The target is the small subunit of exodeoxyribonuclease 7 from Erysipelotrichaceae. The site is a largely helical surface with a basic patch, an acidic stretch and flanking loops, and the binder is an antibody Fv.

Target: MENKMTFRERMNRLDTVVNQLERNEVELEDAIDLLKEALTIVKSCDEQLQGFEAQVAQLIGDEGEAEHE

Starting design: VH: QVQLQQPGTELVKPGASVKLSCKASGYTFTNSDMHWVKQRPGQGLEWIGHINSGSGDTNYNEKFKRMATLTVDKSSSTAYMQLSSLTSEDSAVYYCARSLVPGSVLLKYWGQGTSVTVSS VL: EIQMTQTTSSLSASLGDRVTISCRASQDLDGNLNWYQQKPDGTVKLLIYYADNLASGVPSRFSGSGSGTDYSLTISNLEQEDIATYFCQQVLSTPWTFGGGTKLEIK

In silico complex, binder last:
Amino acid sequence: MENKMTFRERMNRLDTVVNQLERNEVELEDAIDLLKEALTIVKSCDEQLQGFEAQVAQLIGDEGEAEHE
Amino acid sequence: QVQLQQPGTELVKPGASVKLSCKASGYTFTNSDMHWVKQRPGQGLEWIGHINSGSGDTNYNEKFKRMATLTVDKSSSTAYMQLSSLTSEDSAVYYCARSLVPGSVLLKYWGQGTSVTVSS
Amino acid sequence: EIQMTQTTSSLSASLGDRVTISCRASQDLDGNLNWYQQKPDGTVKLLIYYADNLASGVPSRFSGSGSGTDYSLTISNLEQEDIATYFCQQVLSTPWTFGGGTKLEIK
């Protein structure tokens, strides 16, 4: 969908958050919120990758059906 | 302790400009985005835009792009929003709010707001 | 631009009640929704981010839920300090937009 975040956009947001956690420049409570933000983005990326895997499996299945015909 | 200090009030004449300040303390100023939000009396909140306090890169809500200019002064850890050609519709409270880090969508820390009154 | 609707502009409830505030988006947000509390003195606080994550320092009686276009903020065991206006905000795409707010009063 044209209004959903792309995988690249999700990864860019994640890279920013992770870099800040690695620099250890935030207070503990803010680091916890940043970690939760990062984990939420990771979950969204995983769901998007699972969607891509399903699309690939469908395409492979469709090609198999065409071979039988 | 993270604090964003804003002046309490500004009185401005129609057609004039005002430069609102947001002085930050208690964190690394150049390592976040500063966002600005408008609230008219009895109304909801409108996002004006943000500035990366390190790079100076801006992103504006198109609705405000012709009247709002966001800047930062790194040496004083202060963000600014200049509003130009003011009308009575611009009378509002203007908040600054910081993201936790650049690109984060978490606006965790807010200033107390500056009440701008535009009257003749 | 994404429109955010909070149909209920004001509501009254009693101390100890469970209150649910609704927010609807004009398109699927994929959980990119935050909730804010604005106290009567104007103080604004982040409550919930990414639909259901409780921000650090926020009491556990606050919770968020929803997906797609429909989201909710729930306050269990309502307390006097919860008198405020509550705003949802989409953070999927710029310009970020807010709901019109729901003012909560304790009767």

All structures and binding outcomes here come from computed predictions, with nothing measured. Numbering is sequential along each chain. Binder residues carry HC (heavy chain) or LC (light chain), and unprefixed residues are the target's. Each mutant is compared with the baseline, the best design so far.

When LC N32D is modeled, the complex is stabilized. This CDR-L1 asparagine hydrogen-bonds to target R13, whereas aspartate forms salt bridges with both R10 and R13. Adding negative charge beside these arginines likely outweighs the loss of HC N31's hydrogen bond to Q20. This becomes the baseline.

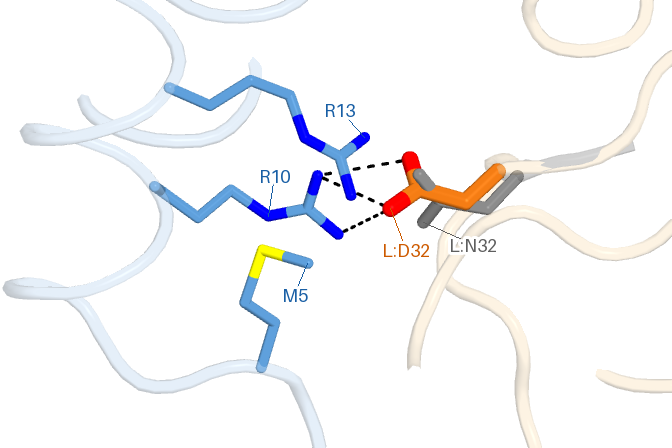
LC N32D with target M5, R10 and R13, showing the old side chain in gray, the new in orange and target residues in blue. Only one of the repeated predictions is pictured each time, with dashes for its possible hydrogen bonds; the text goes by what most predictions agree on, which may be fewer bonds.

With HC P102A and HC L106Q in CDR-H3, the binder's hold is predicted to tighten. Alanine only grazes Q20, where proline packed. Glutamine trades leucine's packing for hydrogen bonds to E37 and the D33 backbone, plausibly a better match for this acidic stretch. Neither change is isolated, and both join the baseline.

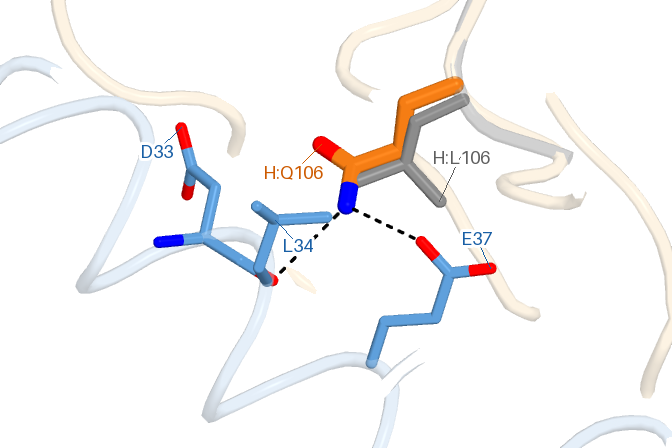
HC L106Q with target D33, L34 and E37.

Introducing HC N31Q and LC D32E decreases predicted affinity. In CDR-H1, HC N31 now hydrogen-bonds to target N24, and glutamine keeps only the packing there. Glutamate retains the arginine salt bridges, while LC N53 stops packing against K36. Either lengthened side chain could be responsible, and neither is kept.

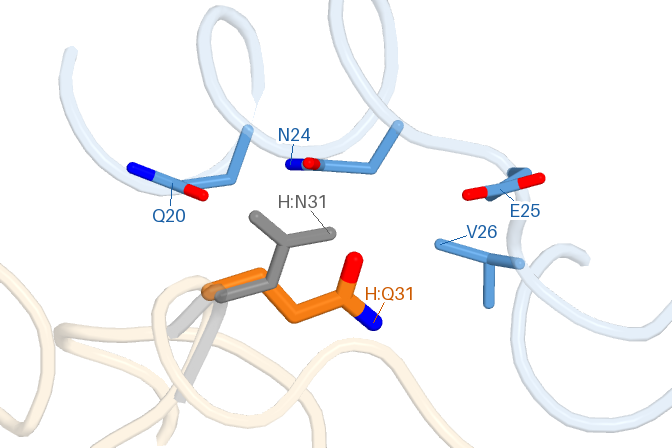
HC N31Q with target Q20, N24, E25 and V26.

HC N31T with LC D30E yields a binder expected to grip about as firmly as the baseline. Threonine touches N24 without the hydrogen bond. In CDR-L1, glutamate keeps the R10 salt bridge, losing both a hydrogen bond to S44 and an unfavorable approach to E47. These effects may cancel, and the baseline stays.

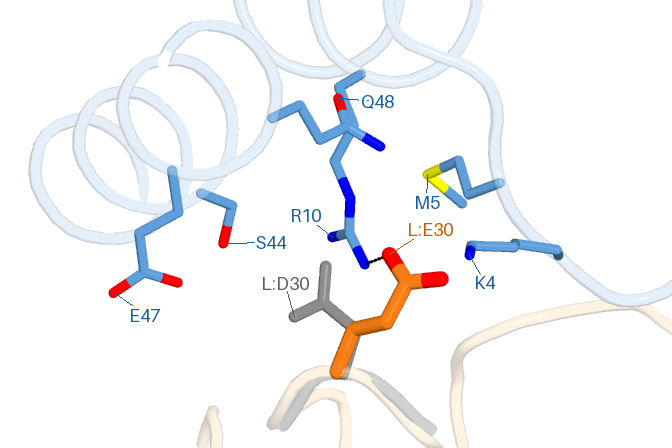
LC D30E with target K4, M5, R10, S44, E47 and Q48.

Against the baseline, LC D32E with LC S56A is predicted to make a poorer binder. Glutamate again reaches both arginines. In CDR-L2, alanine lacks the serine hydroxyl, so the E29 contacts and a hydrogen bond to D33 disappear, leaving only its backbone bond to D33. That may contribute, but the changes aren't separated.

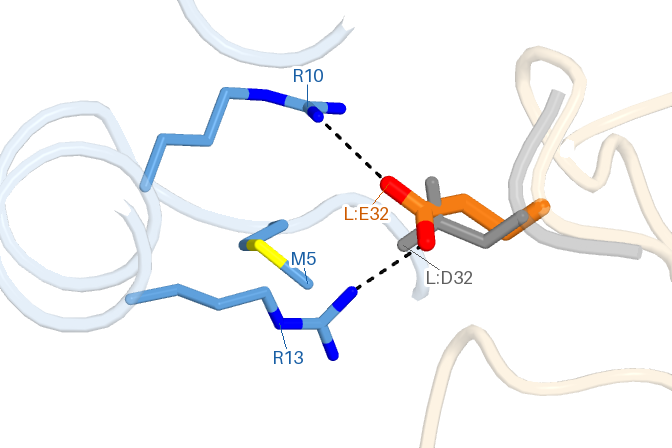
LC D32E with target M5, R10 and R13.

Judged against the baseline, the modeled hold of LC Y50D with LC S56D is far looser. The CDR-L2 tyrosine hydrogen-bonds to R13 and lies against E37, T40 and I41, while aspartate retains only T40. LC D56 puts negative charge beside E29, and LC D32 loses its R13 bridge. Lost packing and repulsion probably both matter.

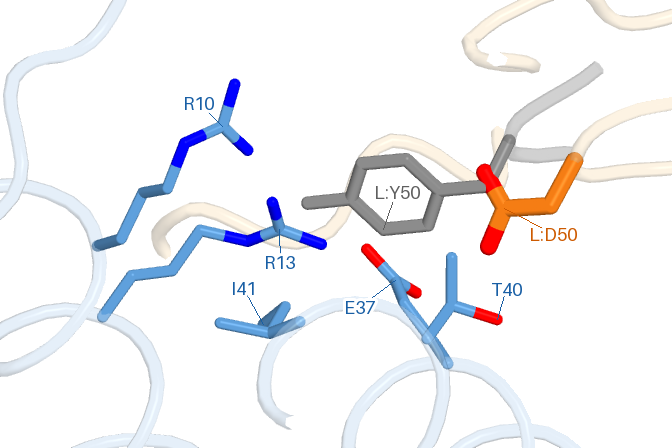
LC Y50D with target R10, R13, E37, T40 and I41.

When HC K108S and LC Y50R are modeled, the complex is greatly destabilized. No reliable binding arrangement emerges, so the new contacts are unknown. Serine cannot reproduce the CDR-H3 lysine's salt bridge to target D30, and arginine would bring positive charge near R13 in place of an aromatic ring.

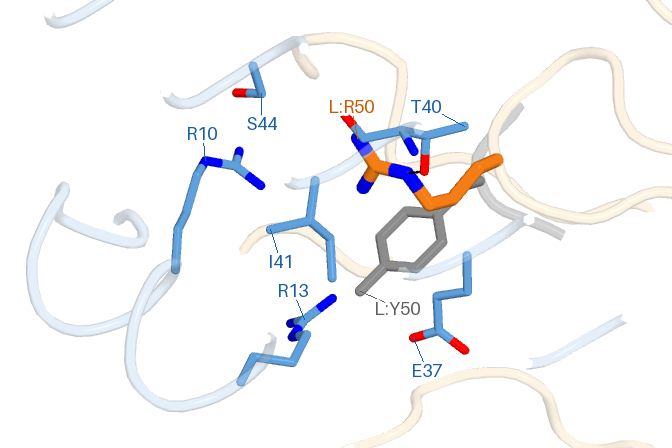
LC Y50R with target R10, R13, E37, T40, I41 and S44.

With HC N31D and LC N53P present, the hold is expected to loosen. Aspartate packs against N24 but loses the hydrogen bond. In CDR-L2, asparagine rests against K36 and hydrogen-bonds to T40, whereas proline scarcely reaches either. Proline also restricts the backbone, another possible cost.

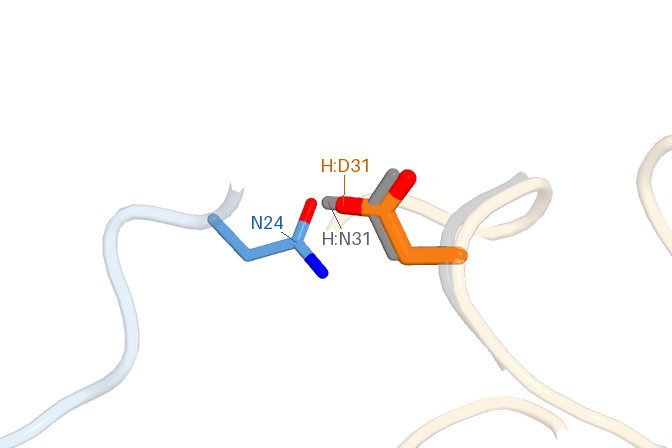
HC N31D with target N24.

Introducing LC D32E alone sharply decreases predicted affinity. The salt bridges to R10 and R13 persist, and the only contact lost is between LC D30 and S44, so the contacts don't explain a drop this large. Perhaps the extra methylene fits less comfortably. It also makes this change a suspect in the earlier pairs containing it.

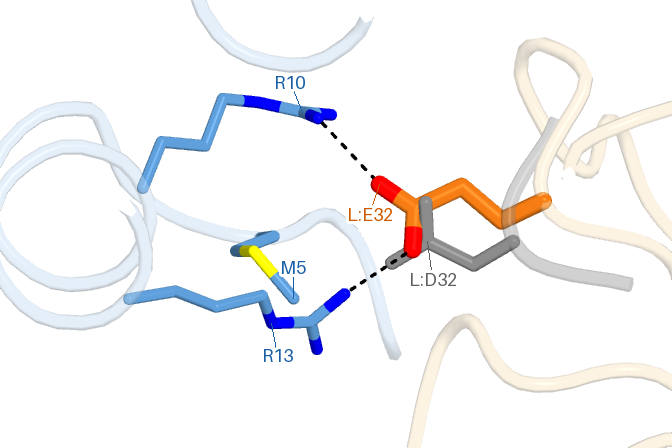
LC D32E with target M5, R10 and R13.

HC V105K with HC Q106H yields a binder predicted to grip far less firmly. Lysine brings positive charge close to R13 and loses valine's backbone hydrogen bond to E37. Histidine still bonds to E37 but no longer to the D33 backbone. The binder shifts, and LC D30 loses its R10 bridge. Repulsion plausibly contributes.

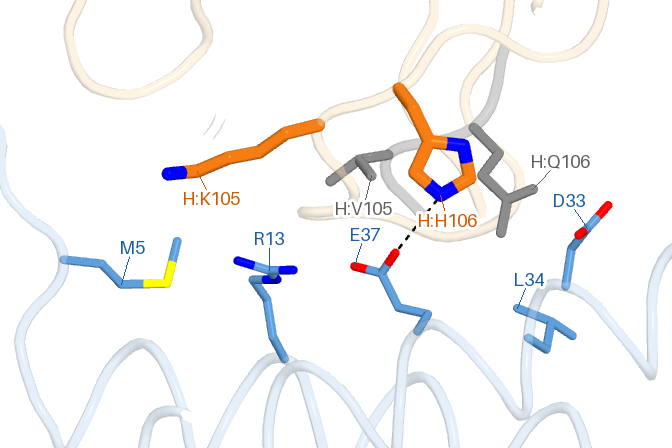
HC V105K and HC Q106H with target M5, R13, D33, L34 and E37.

Against the baseline, HC N31Q with HC V101Q is predicted to bind more weakly. HC Q31 preserves the N24 contacts, and HC Q101 keeps valine's packing against Q20 and L34 while adding a hydrogen bond to N24. The contacts don't account for the decline, though a polar amide may suit hydrophobic L34 less than valine does.

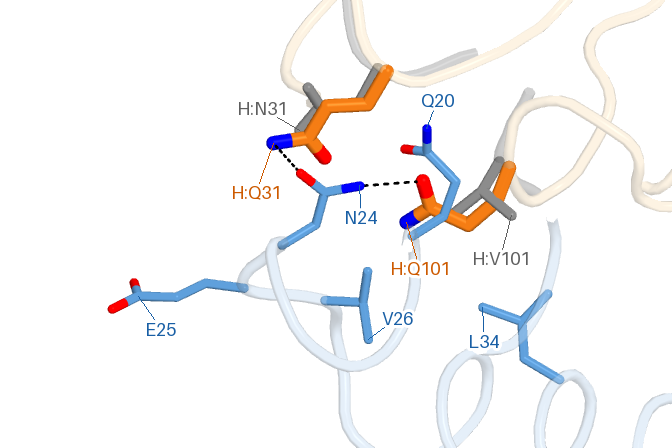
HC V101Q and HC N31Q with target Q20, N24, E25, V26 and L34.

Judged against the baseline, HC N31Q with LC L29Y has a firmer predicted hold. Glutamine touches N24 without hydrogen-bonding. In CDR-L1, leucine only brushes R10, whereas tyrosine packs against N3 in the target's N-terminal loop. LC I2 also meets N3, and LC D30 leaves S44 and E47 to engage K4 and the M5 backbone. Better engagement of this loop may explain the gain, though neither change is isolated. Both enter the baseline.

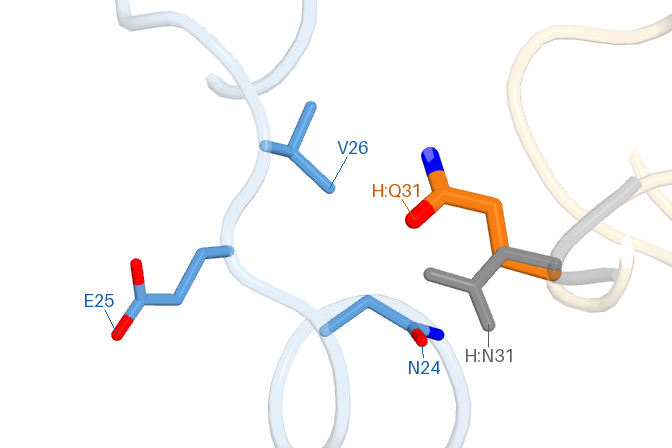
HC N31Q with target N24, E25 and V26.

When HC S104H and LC S56R are modeled, the complex is strongly destabilized, with no trustworthy arrangement to inspect. In the baseline, HC S104 in CDR-H3 hydrogen-bonds to E37, and LC S56 to D33 and the E29 backbone. Arginine might seem suited to these acids, but either bulky replacement could crowd a close-fitting spot.

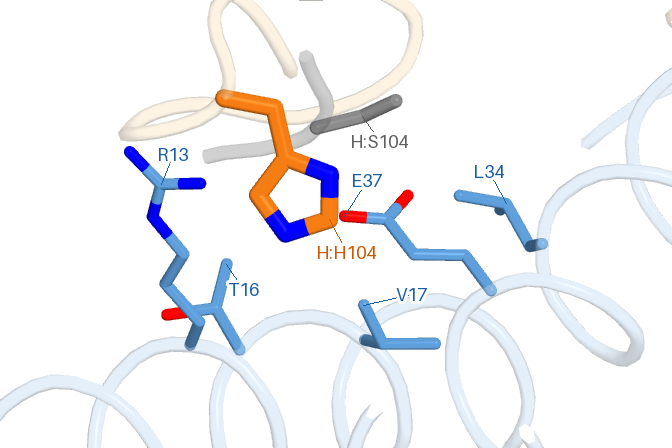
HC S104H with target R13, T16, V17, L34 and E37.

With the reversions HC Q106L and LC Y29L, the hold is predicted to loosen. HC L106 packs against D33 and E37 without glutamine's hydrogen bonds. LC L29 gives up N3, and the loop contacts gained by LC I2 and LC D30 disappear. This supports keeping glutamine and tyrosine without showing which matters more.

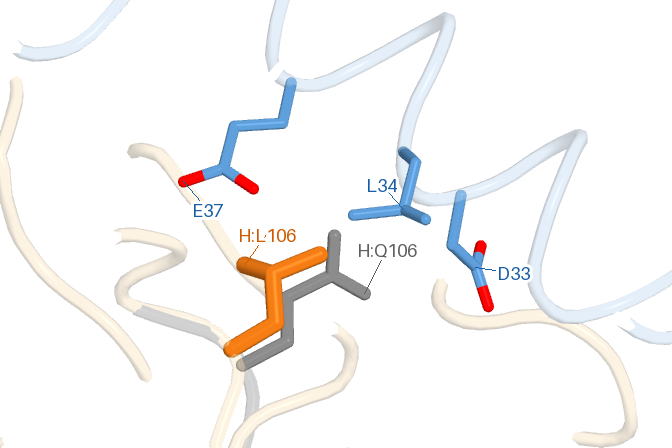
HC Q106L with target D33, L34 and E37.

Introducing HC G103A and HC S104A greatly decreases predicted affinity. In CDR-H3, glycine lightly touches R13, T16, V17 and E37, while its replacement packs against T16. HC A104 loses the hydrogen bond to E37, and packing at Q20, N24 and K36 also slips. The loop may need glycine's flexibility, serine's hydroxyl or both.

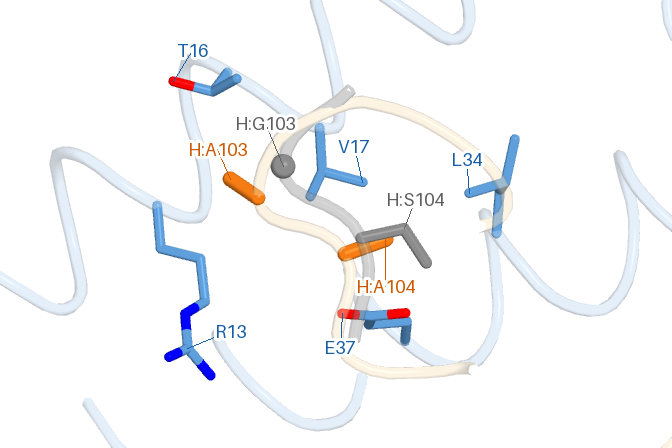
HC G103A and HC S104A with target R13, T16, V17, L34 and E37.

LC D32A yields a binder expected to grip less firmly than the baseline. Alanine loses the salt bridges to R10 and R13 and merely grazes the latter. Since asparagine and glutamate also fare worse than aspartate, this position seems to need both negative charge and a short reach.

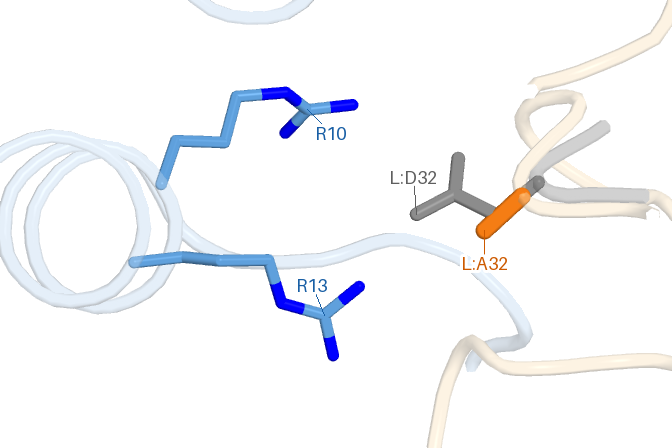
LC D32A with target R10 and R13.

The best design is the baseline established by HC N31Q with LC L29Y, which also carries HC P102A, HC L106Q and LC N32D. It is predicted to bind far better than the start, with moderate confidence in the modeled interface.

Final design: VH: QVQLQQPGTELVKPGASVKLSCKASGYTFTQSDMHWVKQRPGQGLEWIGHINSGSGDTNYNEKFKRMATLTVDKSSSTAYMQLSSLTSEDSAVYYCARSLVAGSVQLKYWGQGTSVTVSS VL: EIQMTQTTSSLSASLGDRVTISCRASQDYDGDLNWYQQKPDGTVKLLIYYADNLASGVPSRFSGSGSGTDYSLTISNLEQEDIATYFCQQVLSTPWTFGGGTKLEIK

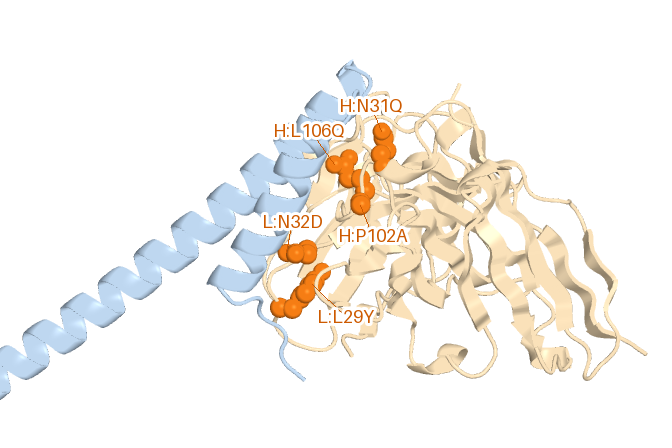
The final complex, with the target in pale blue, the binder in pale orange and side chains that differ from the start as orange spheres.

So what does this target want? At its basic patch, the predictions favor acidic side chains. Aspartate at LC 32, facing R10 and R13, has the clearest support because it is tested by single changes, with LC D30 alongside reaching K4 and R10.

Along the acidic stretch, they favor designs with neutral hydrogen-bond donors: HC S104 and HC Q106 at E37, and LC Y49 and LC S56 at D33, with HC K108 pairing with target D30. Packing comes from hydrophobic HC L100 and HC V101 against L34, and aromatic LC Y50 against E37 and T40 and LC Y29 against N3. LC N53 adds a polar contact to T40, and HC G103 is best left small. Evidence at these positions comes from paired changes or modeled contacts alone.

The predictions argue against lengthening or neutralizing LC D32 and, less conclusively, against positive charge near R13, negative charge near E29, losing the LC Y50 ring, proline at LC 53, and bulky replacements for HC S104 or LC S56.